# Reading a nanobody interface, one side chain at a time

Our story began with a glutamate on a helix of the target, a charged side chain in a site otherwise rich in leucine, proline and alanine. That target was a limonene-1,2-epoxide hydrolase domain-containing protein from Gammaproteobacteria, and the binder was a nanobody of 116 residues. Every structure and every change in binding here was computed, not measured.

The target sequence: MTDAEKVVRGFIAHFEKSWPASLPEALELLSDDCYYQMVVPTIAPVKGKAEVLKALEAMMEKVEDQKHDMINVAAAGDVVFTERMDYSLRNGKWVEVPLVAVFKVNKEGKISEWREYLDIFNNLRQHGLSFEEMQNTIKH

The starting nanobody: QLQLVESGGGLVQAGGSLRLSCTASGSTYSWGWFRQGPGKEREFVAYIHSKSGSTYYADSVKGRFTISRDNAKNTLYLQMNSLKSEDTAVYYCAAYQITNELTLVWGKGTRVTVSS

Co-folded model of the target and the binder:
Amino acid sequence: MTDAEKVVRGFIAHFEKSWPASLPEALELLSDDCYYQMVVPTIAPVKGKAEVLKALEAMMEKVEDQKHDMINVAAAGDVVFTERMDYSLRNGKWVEVPLVAVFKVNKEGKISEWREYLDIFNNLRQHGLSFEEMQNTIKH
Amino acid sequence: QLQLVESGGGLVQAGGSLRLSCTASGSTYSWGWFRQGPGKEREFVAYIHSKSGSTYYADSVKGRFTISRDNAKNTLYLQMNSLKSEDTAVYYCAAYQITNELTLVWGKGTRVTVSS
Repeated sequence: MTDAEKVVRGFIAHFEKSWPASLPEALELLSDDCYYQMVVPTIAPVKGKAEVLKALEAMMEKVEDQKHDMINVAAAGDVVFTERMDYSLRNGKWVEVPLVAVFKVNKEGKISEWREYLDIFNNLRQHGLSFEEMQNTIKH
Repeated sequence: QLQLVESGGGLVQAGGSLRLSCTASGSTYSWGWFRQGPGKEREFVAYIHSKSGSTYYADSVKGRFTISRDNAKNTLYLQMNSLKSEDTAVYYCAAYQITNELTLVWGKGTRVTVSS
């Protein structure tokens, strides 16, 4: 297991039952100028720890519990690919989101890039949105 | 630099109540309470989201403690009810400050002792 893979696995682990308790430790694993894109290409990326904090808190609002299954992990030097099934408990229901995330770890051992690829319609549908509501969310 | 000043700690009998306060010298983003018991690592207690006001609690205090804020006074509160001896700790207020960068700021702490 590469050092980059160890950093990424440690980062992802902060988002299980320890959220938001582990928030300070998770944010310390990011570079100051970290590039984060929650859904490629549909949701605009953010840059910097403050913007990442804002995006994560918005995403995690009303999450009662969460877990993930690591399906596949591959590293190419300082770039790490994770295929996961992410689960979050929202309004008493488990929501399941298959995704692939790509991370880059810099020379200081910090995550400098974090991009996620997932089907946004599948995500929005599980949040109880109608087809029309999903279309309106995506257009913006 | 942002400063956080805790108050309201003290000695209380088990089953009693205390209210902690934390006053911030400037704008905060999200903030909350942590504690450190004798010989233990610092642990999360409660957290409040800056915009939504959503609250989060450690399992050990859920149902007994209530976090709240007064934006006009720039003050964070922790109402602690049904106190137990295991709640004995130094309680710390912590807040994110966003300027040119994100900074986590800690108060100096206020001691809570719960006697049997």

Residues were numbered sequentially along each chain, not by an antibody scheme. Our glutamate was the target's Glu57, and it accepted hydrogen bonds from the binder's Ser30, Tyr47 and His49. At each step, a script made one mutation in the running best, initially the starting nanobody.

## 1. Leu104→Thr

The binder's Leu104, which rested against the target's Pro24, became threonine. Benchmarked against the running best, the variant ranked far lower for predicted binding. The model could not place it with confidence, so there were no new contacts to trust. A shorter, more polar side chain probably covered the proline ring poorly.

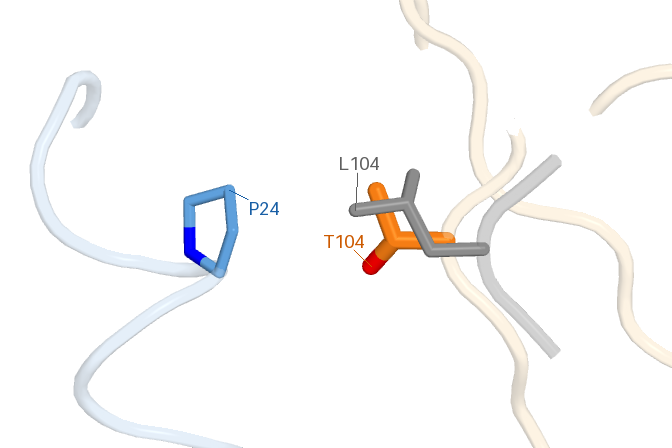
Leu104→Thr beside the target's Pro24, with the old side chain in gray, the new one in orange and the target's residues in blue. These views use one predicted model apiece and draw its polar contacts as dashes; only those that persist from model to model count as bonds in the text.

## 2. Tyr56→Asn

Next, asparagine replaced the binder's Tyr56, which lay against Pro20 in a target loop. The mutation severely compromised the predicted affinity, and no reliable binding geometry emerged. Aromatic rings stack well on proline, and a small amide presumably offered too little surface to do that job.

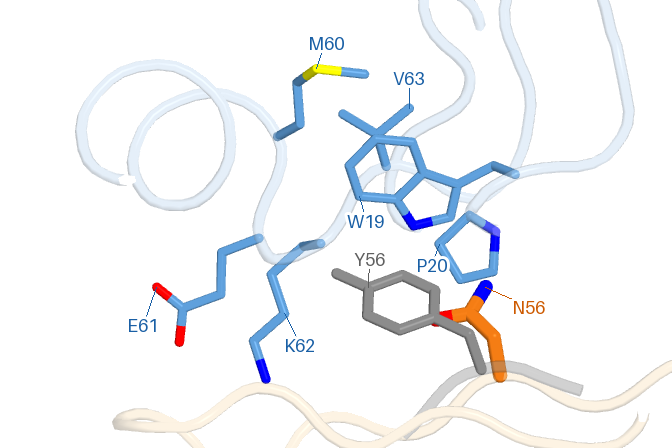
Tyr56→Asn with the target's Trp19, Pro20 and Met60 through Val63.

## 3. Ile98→Phe

The binder's Ile98 touched Ala50 on the target helix, and this step made it phenylalanine. The variant was predicted to associate far less readily than the running best. Its position on the target was uncertain. Both side chains are hydrophobic, so I suspected shape: a broad, rigid ring may not have fitted where isoleucine did.

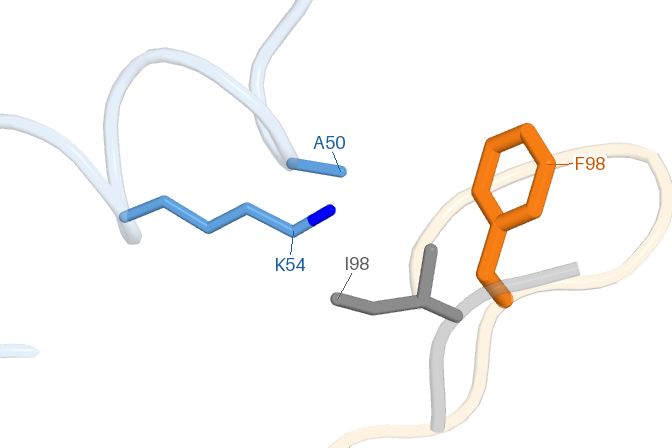
Ile98→Phe laid onto the earlier design's pose, near the target's Ala50 and Lys54.

## 4. Tyr29→Asp

Aspartate went in for the binder's Tyr29, which lay across the target's Leu53 and Lys54. In predicted binding, this variant ranked far below the running best, and it had no dependable pose. You might have expected a salt bridge to the lysine. More likely, the ring had been valuable for covering the leucine and the lysine's hydrocarbon stem, which a short carboxylate could not do.

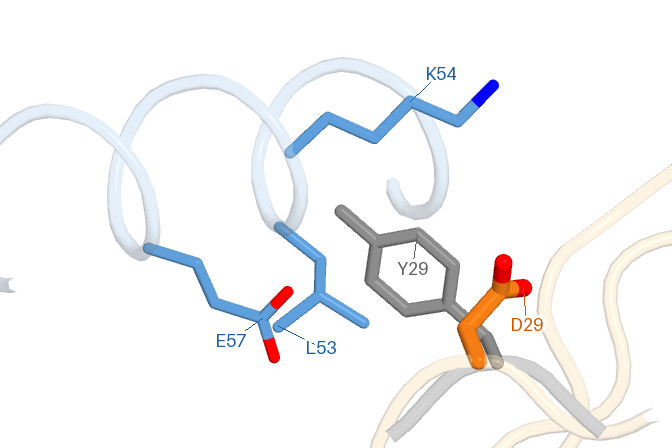
Tyr29→Asp with the target's Leu53, Lys54 and Glu57.

## 5. Leu104→Tyr

Back at the binder's Leu104, the partner of the target's Pro24, the replacement was tyrosine. The computed affinity was plainly compromised, though the fall was smaller than with threonine. Again the contacts could not be trusted. Perhaps the ring kept some of the nonpolar surface that threonine lacked, without matching leucine's fit.

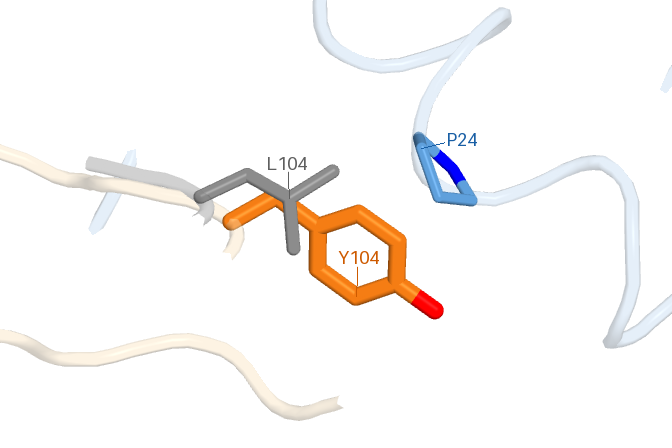
Leu104→Tyr next to the target's Pro24.

## 6. Ser30→Lys

The binder's Ser30, hydrogen-bonded to the target's Glu57, became lysine. The model had this variant associating far less readily than the running best, and it settled on no convincing arrangement. Opposite charges attract, but a long lysine probably could not put its charge where the short hydroxyl had sat.

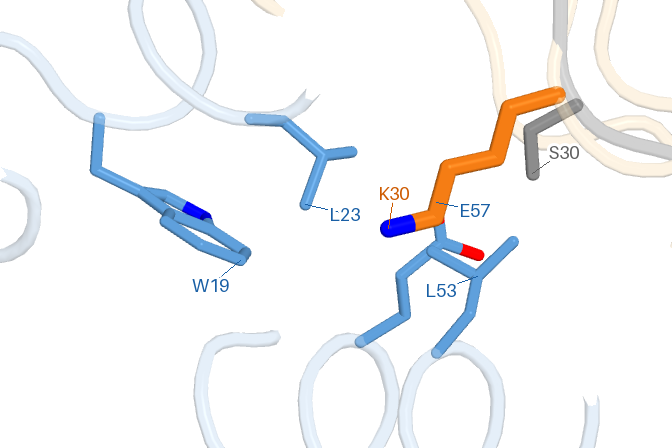
Ser30→Lys laid onto the earlier design's pose, among the target's Trp19, Leu23, Leu53 and Glu57.

## 7. Ser30→Glu

The same binder serine, with its bond to the target's Glu57, was then changed to glutamate. Set against the running best, the variant ranked far lower for modelled binding. Its docking was unresolved. Like charges may have repelled, but since lysine had also done badly, the simpler inference was that the position favored a small hydrogen-bond donor.

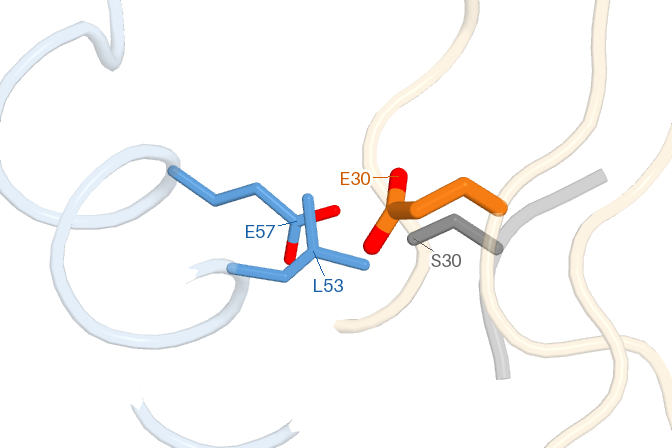
Ser30→Glu with the target's Leu53 and Glu57.

## 8. Ile98→Val

Valine took the place of the binder's Ile98, trimming one carbon from the side chain that met the target's Ala50. The predicted affinity fell sharply, and no trustworthy complex emerged. Taken with phenylalanine, this suggested a close fit, in which valine perhaps fell short of the tiny alanine side chain.

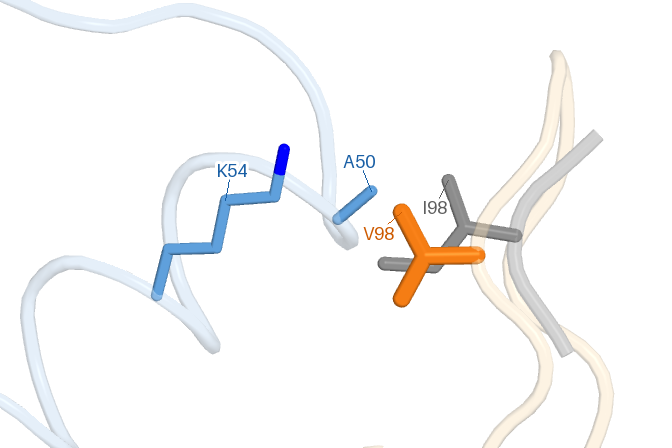
Ile98→Val near the target's Ala50 and Lys54.

## 9. Tyr96→Asn

The binder's Tyr96, nestled against the target's Leu27 and Leu53, became asparagine. This variant was expected to associate far less readily than the running best. The model was unsure where it sat. The ring had spanned leucines from separate stretches of the target, and a short polar group probably could not bridge them.

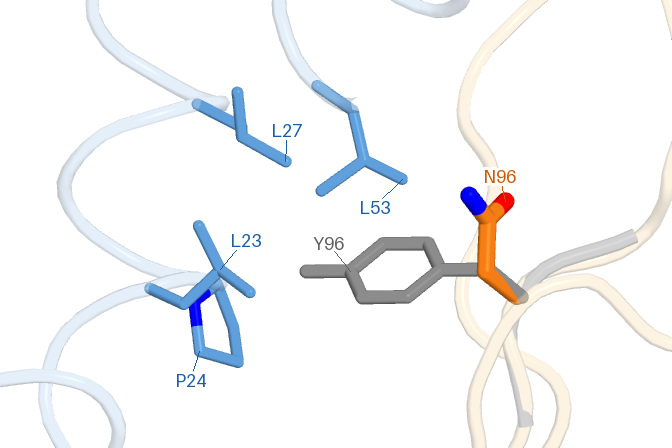
Tyr96→Asn laid onto the earlier design's pose, with the target's Leu23, Pro24, Leu27 and Leu53.

## 10. Tyr47→Lys

Lysine replaced the binder's Tyr47, which leaned on the target's Pro20 and Glu57 and also hydrogen-bonded to that glutamate. The variant ranked far behind the running best in predicted binding, with no credible pose to inspect. Lysine could in principle pair with the glutamate, but it presumably could not imitate a flat ring holding a hydroxyl in place.

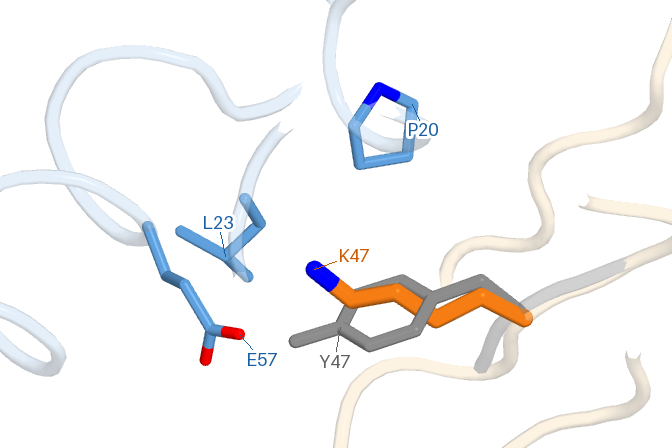
Tyr47→Lys laid onto the earlier design's pose, beside the target's Pro20, Leu23 and Glu57.

## 11. Glu101→Thr

The binder's Glu101, which sat near the target's similarly charged Asp32, became threonine. The mutation greatly improved the predicted affinity, and this variant became the running best.

The new threonine only grazed the aspartate, so the likely benefit was relief from repulsion. Elsewhere, the binder's Tyr29 gained a hydrogen bond to the target's Glu57, and its Tyr56 came to rest on the target's Trp19, while its Tyr47 stopped packing against Glu57.

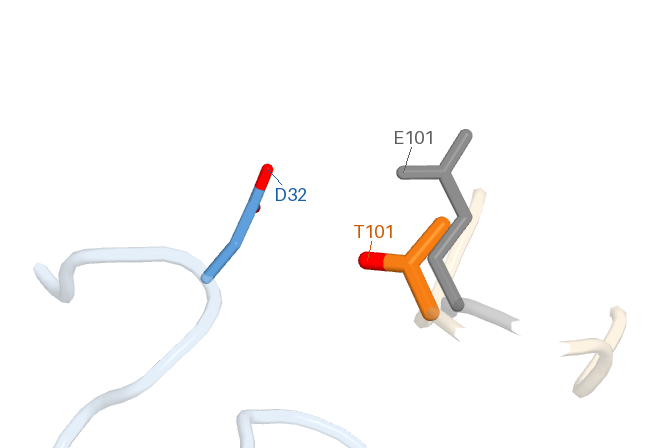
Glu101→Thr with the target's Asp32.

## 12. Lys51→Gly

With Thr101 carried forward, glycine replaced the binder's Lys51, which had no lasting contact with the target. The variant was predicted to associate far less readily than the running best.

Glycine made no steady contact either, but the interface shifted. The binder's His49 and Tyr56 gained hydrogen bonds to the target backbone at Glu57 and Met60, respectively, and its Ser52 pressed against the target's Glu61. Meanwhile, the binder's Phe34 and Tyr47 lost their packing on the target's Pro24 and Leu23, and its Ser54 lost a hydrogen bond to Glu61. That exchange did not clearly explain the result, although glycine may have loosened the loop.

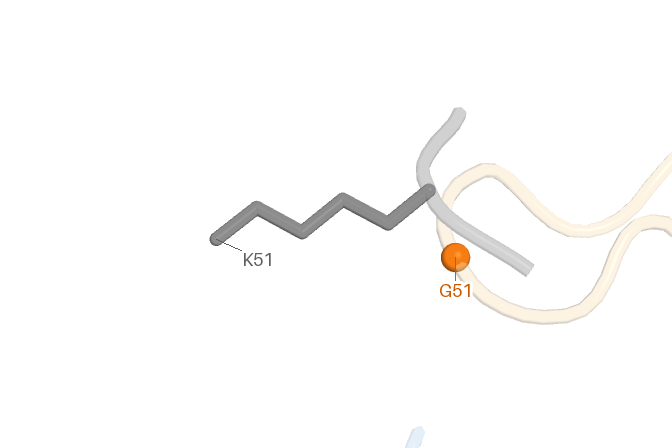
Lys51→Gly, with no target residue close enough to be drawn.

## 13. Leu102→Ile

The binder's Leu102, tucked against the target's Lys49, Ala50 and Leu53, became isoleucine. Compared with the running best, the variant ranked far lower for computed binding, and it could not be positioned reliably. The two side chains are isomers, so moving the branch closer to the backbone probably spoiled the fit against the helix.

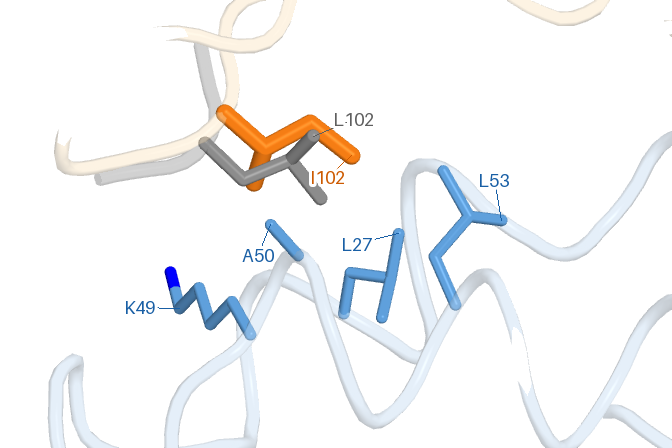
Leu102→Ile among the target's Leu27, Lys49, Ala50 and Leu53.

## 14. Leu102→Gly

Glycine then replaced that same binder leucine, facing the target's Lys49, Ala50 and Leu53. The modelled affinity was badly compromised, and the binding mode was left in doubt. Removing the side chain presumably left this patch uncovered, another sign that leucine's particular shape mattered.

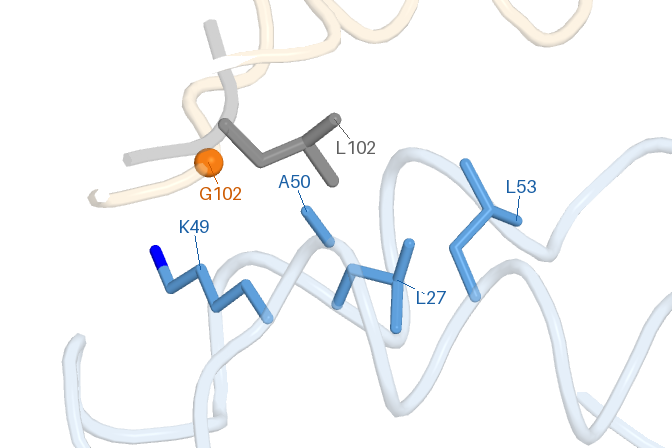
Leu102→Gly with the target's Leu27, Lys49, Ala50 and Leu53.

## 15. Ser30→Leu

The binder's Ser30, still hydrogen-bonded to the target's Glu57, became leucine. In the prediction, this variant associated far less readily than the running best.

The leucine nestled against the target's Leu23, Leu53 and Met60, with a backbone hydrogen bond to Glu57. The binder's Ser50 gained a bond to that glutamate, its His49 bonded to the glutamate's backbone, and its Ser52 met the target's Glu61. But the binder's Tyr29 lost its bond to Glu57, and its Phe34 and Phe44 came off the target's Pro24 and Pro20, respectively. As with lysine and glutamate, a larger side chain in place of the small hydroxyl probably disturbed how the binder sat.

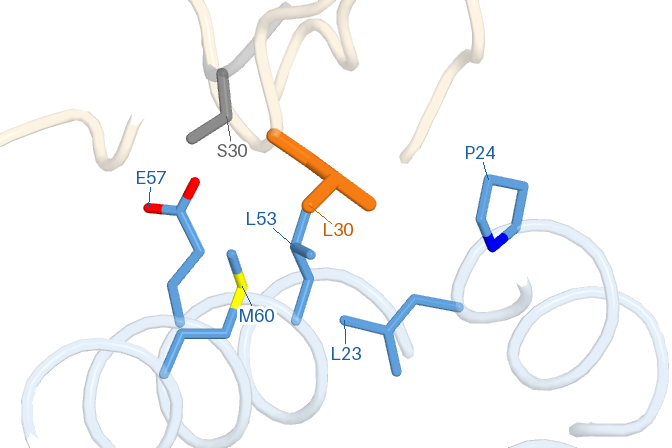
Ser30→Leu among the target's Leu23, Pro24, Leu53, Glu57 and Met60.

## 16. Ile98→Val

Valine again replaced the binder's Ile98 against the target's Ala50, this time with Thr101 present in the binder. The predicted affinity dropped steeply, and the model gave no secure placement. Easing the repulsion nearby had apparently not made that extra carbon dispensable.

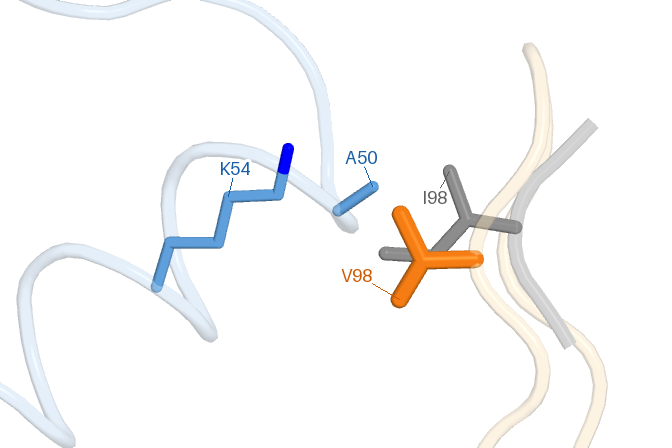
Ile98→Val beside the target's Ala50 and Lys54.

## 17. Ile98→Leu

The binder's Ile98 was next changed to leucine, offering the target's Ala50 the same volume with different branching. This variant ranked far beneath the running best for predicted binding, and its contacts remained uncertain. Larger, smaller and equal-sized replacements had now all lost, which pointed to isoleucine's exact shape.

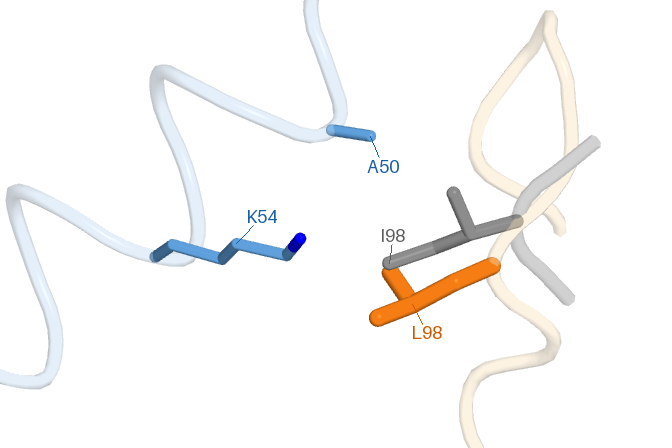
Ile98→Leu with the target's Ala50 and Lys54.

## 18. Ser50→Ala

Alanine replaced the binder's Ser50, which made no consistent contact with the target. The mutation improved the predicted affinity, and the variant became the running best.

The alanine merely brushed the target's Glu57, but its binder neighbor His49 gained hydrogen bonds to the target's Trp19 and Glu61. The benefit was probably indirect: removing the hydroxyl may have let the histidine settle into a better position.

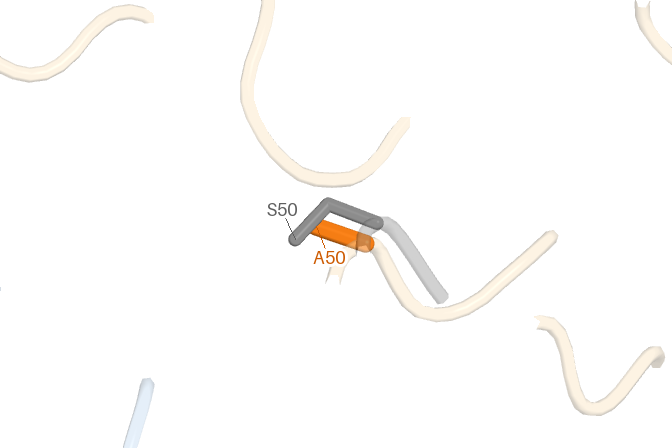
Ser50→Ala, with no target residue near enough to be drawn.

## What this target wanted

The best design overall carried Glu101→Thr and Ser50→Ala. It ranked far above the start for predicted binding, and its interface was modelled with confidence.

Its sequence: QLQLVESGGGLVQAGGSLRLSCTASGSTYSWGWFRQGPGKEREFVAYIHAKSGSTYYADSVKGRFTISRDNAKNTLYLQMNSLKSEDTAVYYCAAYQITNTLTLVWGKGTRVTVSS

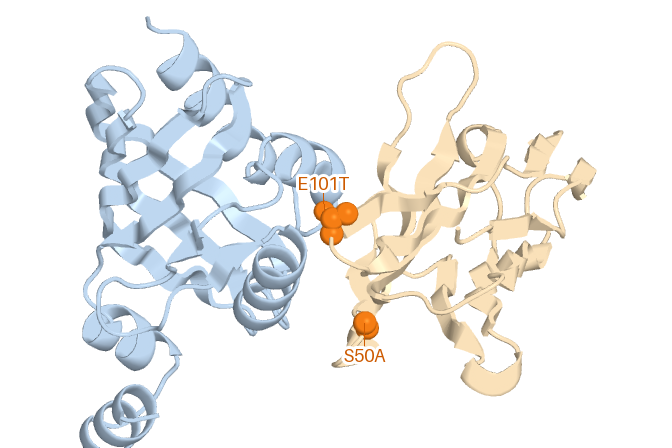
The whole final complex, with the target in pale blue, the binder in pale orange and the side chains from Ser50→Ala and Glu101→Thr as orange spheres.

So what did the predictions favor? Around the target's glutamates, they favored well-placed hydrogen-bond donors. The binder's Ser30 and Tyr47 served the target's Glu57, while its His49, Ser52 and Ser54 served the target's Glu61.

Over the nonpolar surface, they favored aromatic rings. The binder's Tyr47 and Tyr56 covered the target's Pro20, its Tyr96 spanned the target's Leu27 and Leu53, and its Tyr29 lay on the target's Leu53 and Lys54. The binder's Phe34 and Phe44 also covered prolines, though neither was mutated. Closely fitted aliphatic side chains completed the interface, with the binder's Ile98 and Leu102 around the target's Ala50, and its Leu104 on the target's Pro24.

At the margins of the binder, the predictions preferred alanine to serine at position 50, lysine to glycine at 51, and neutral threonine to glutamate at 101. They argued against a negative charge near the target's Asp32, against enlarging the binder's Ser30, against trading its contacting tyrosines for charged or small polar residues, and against treating hydrophobic side chains as interchangeable.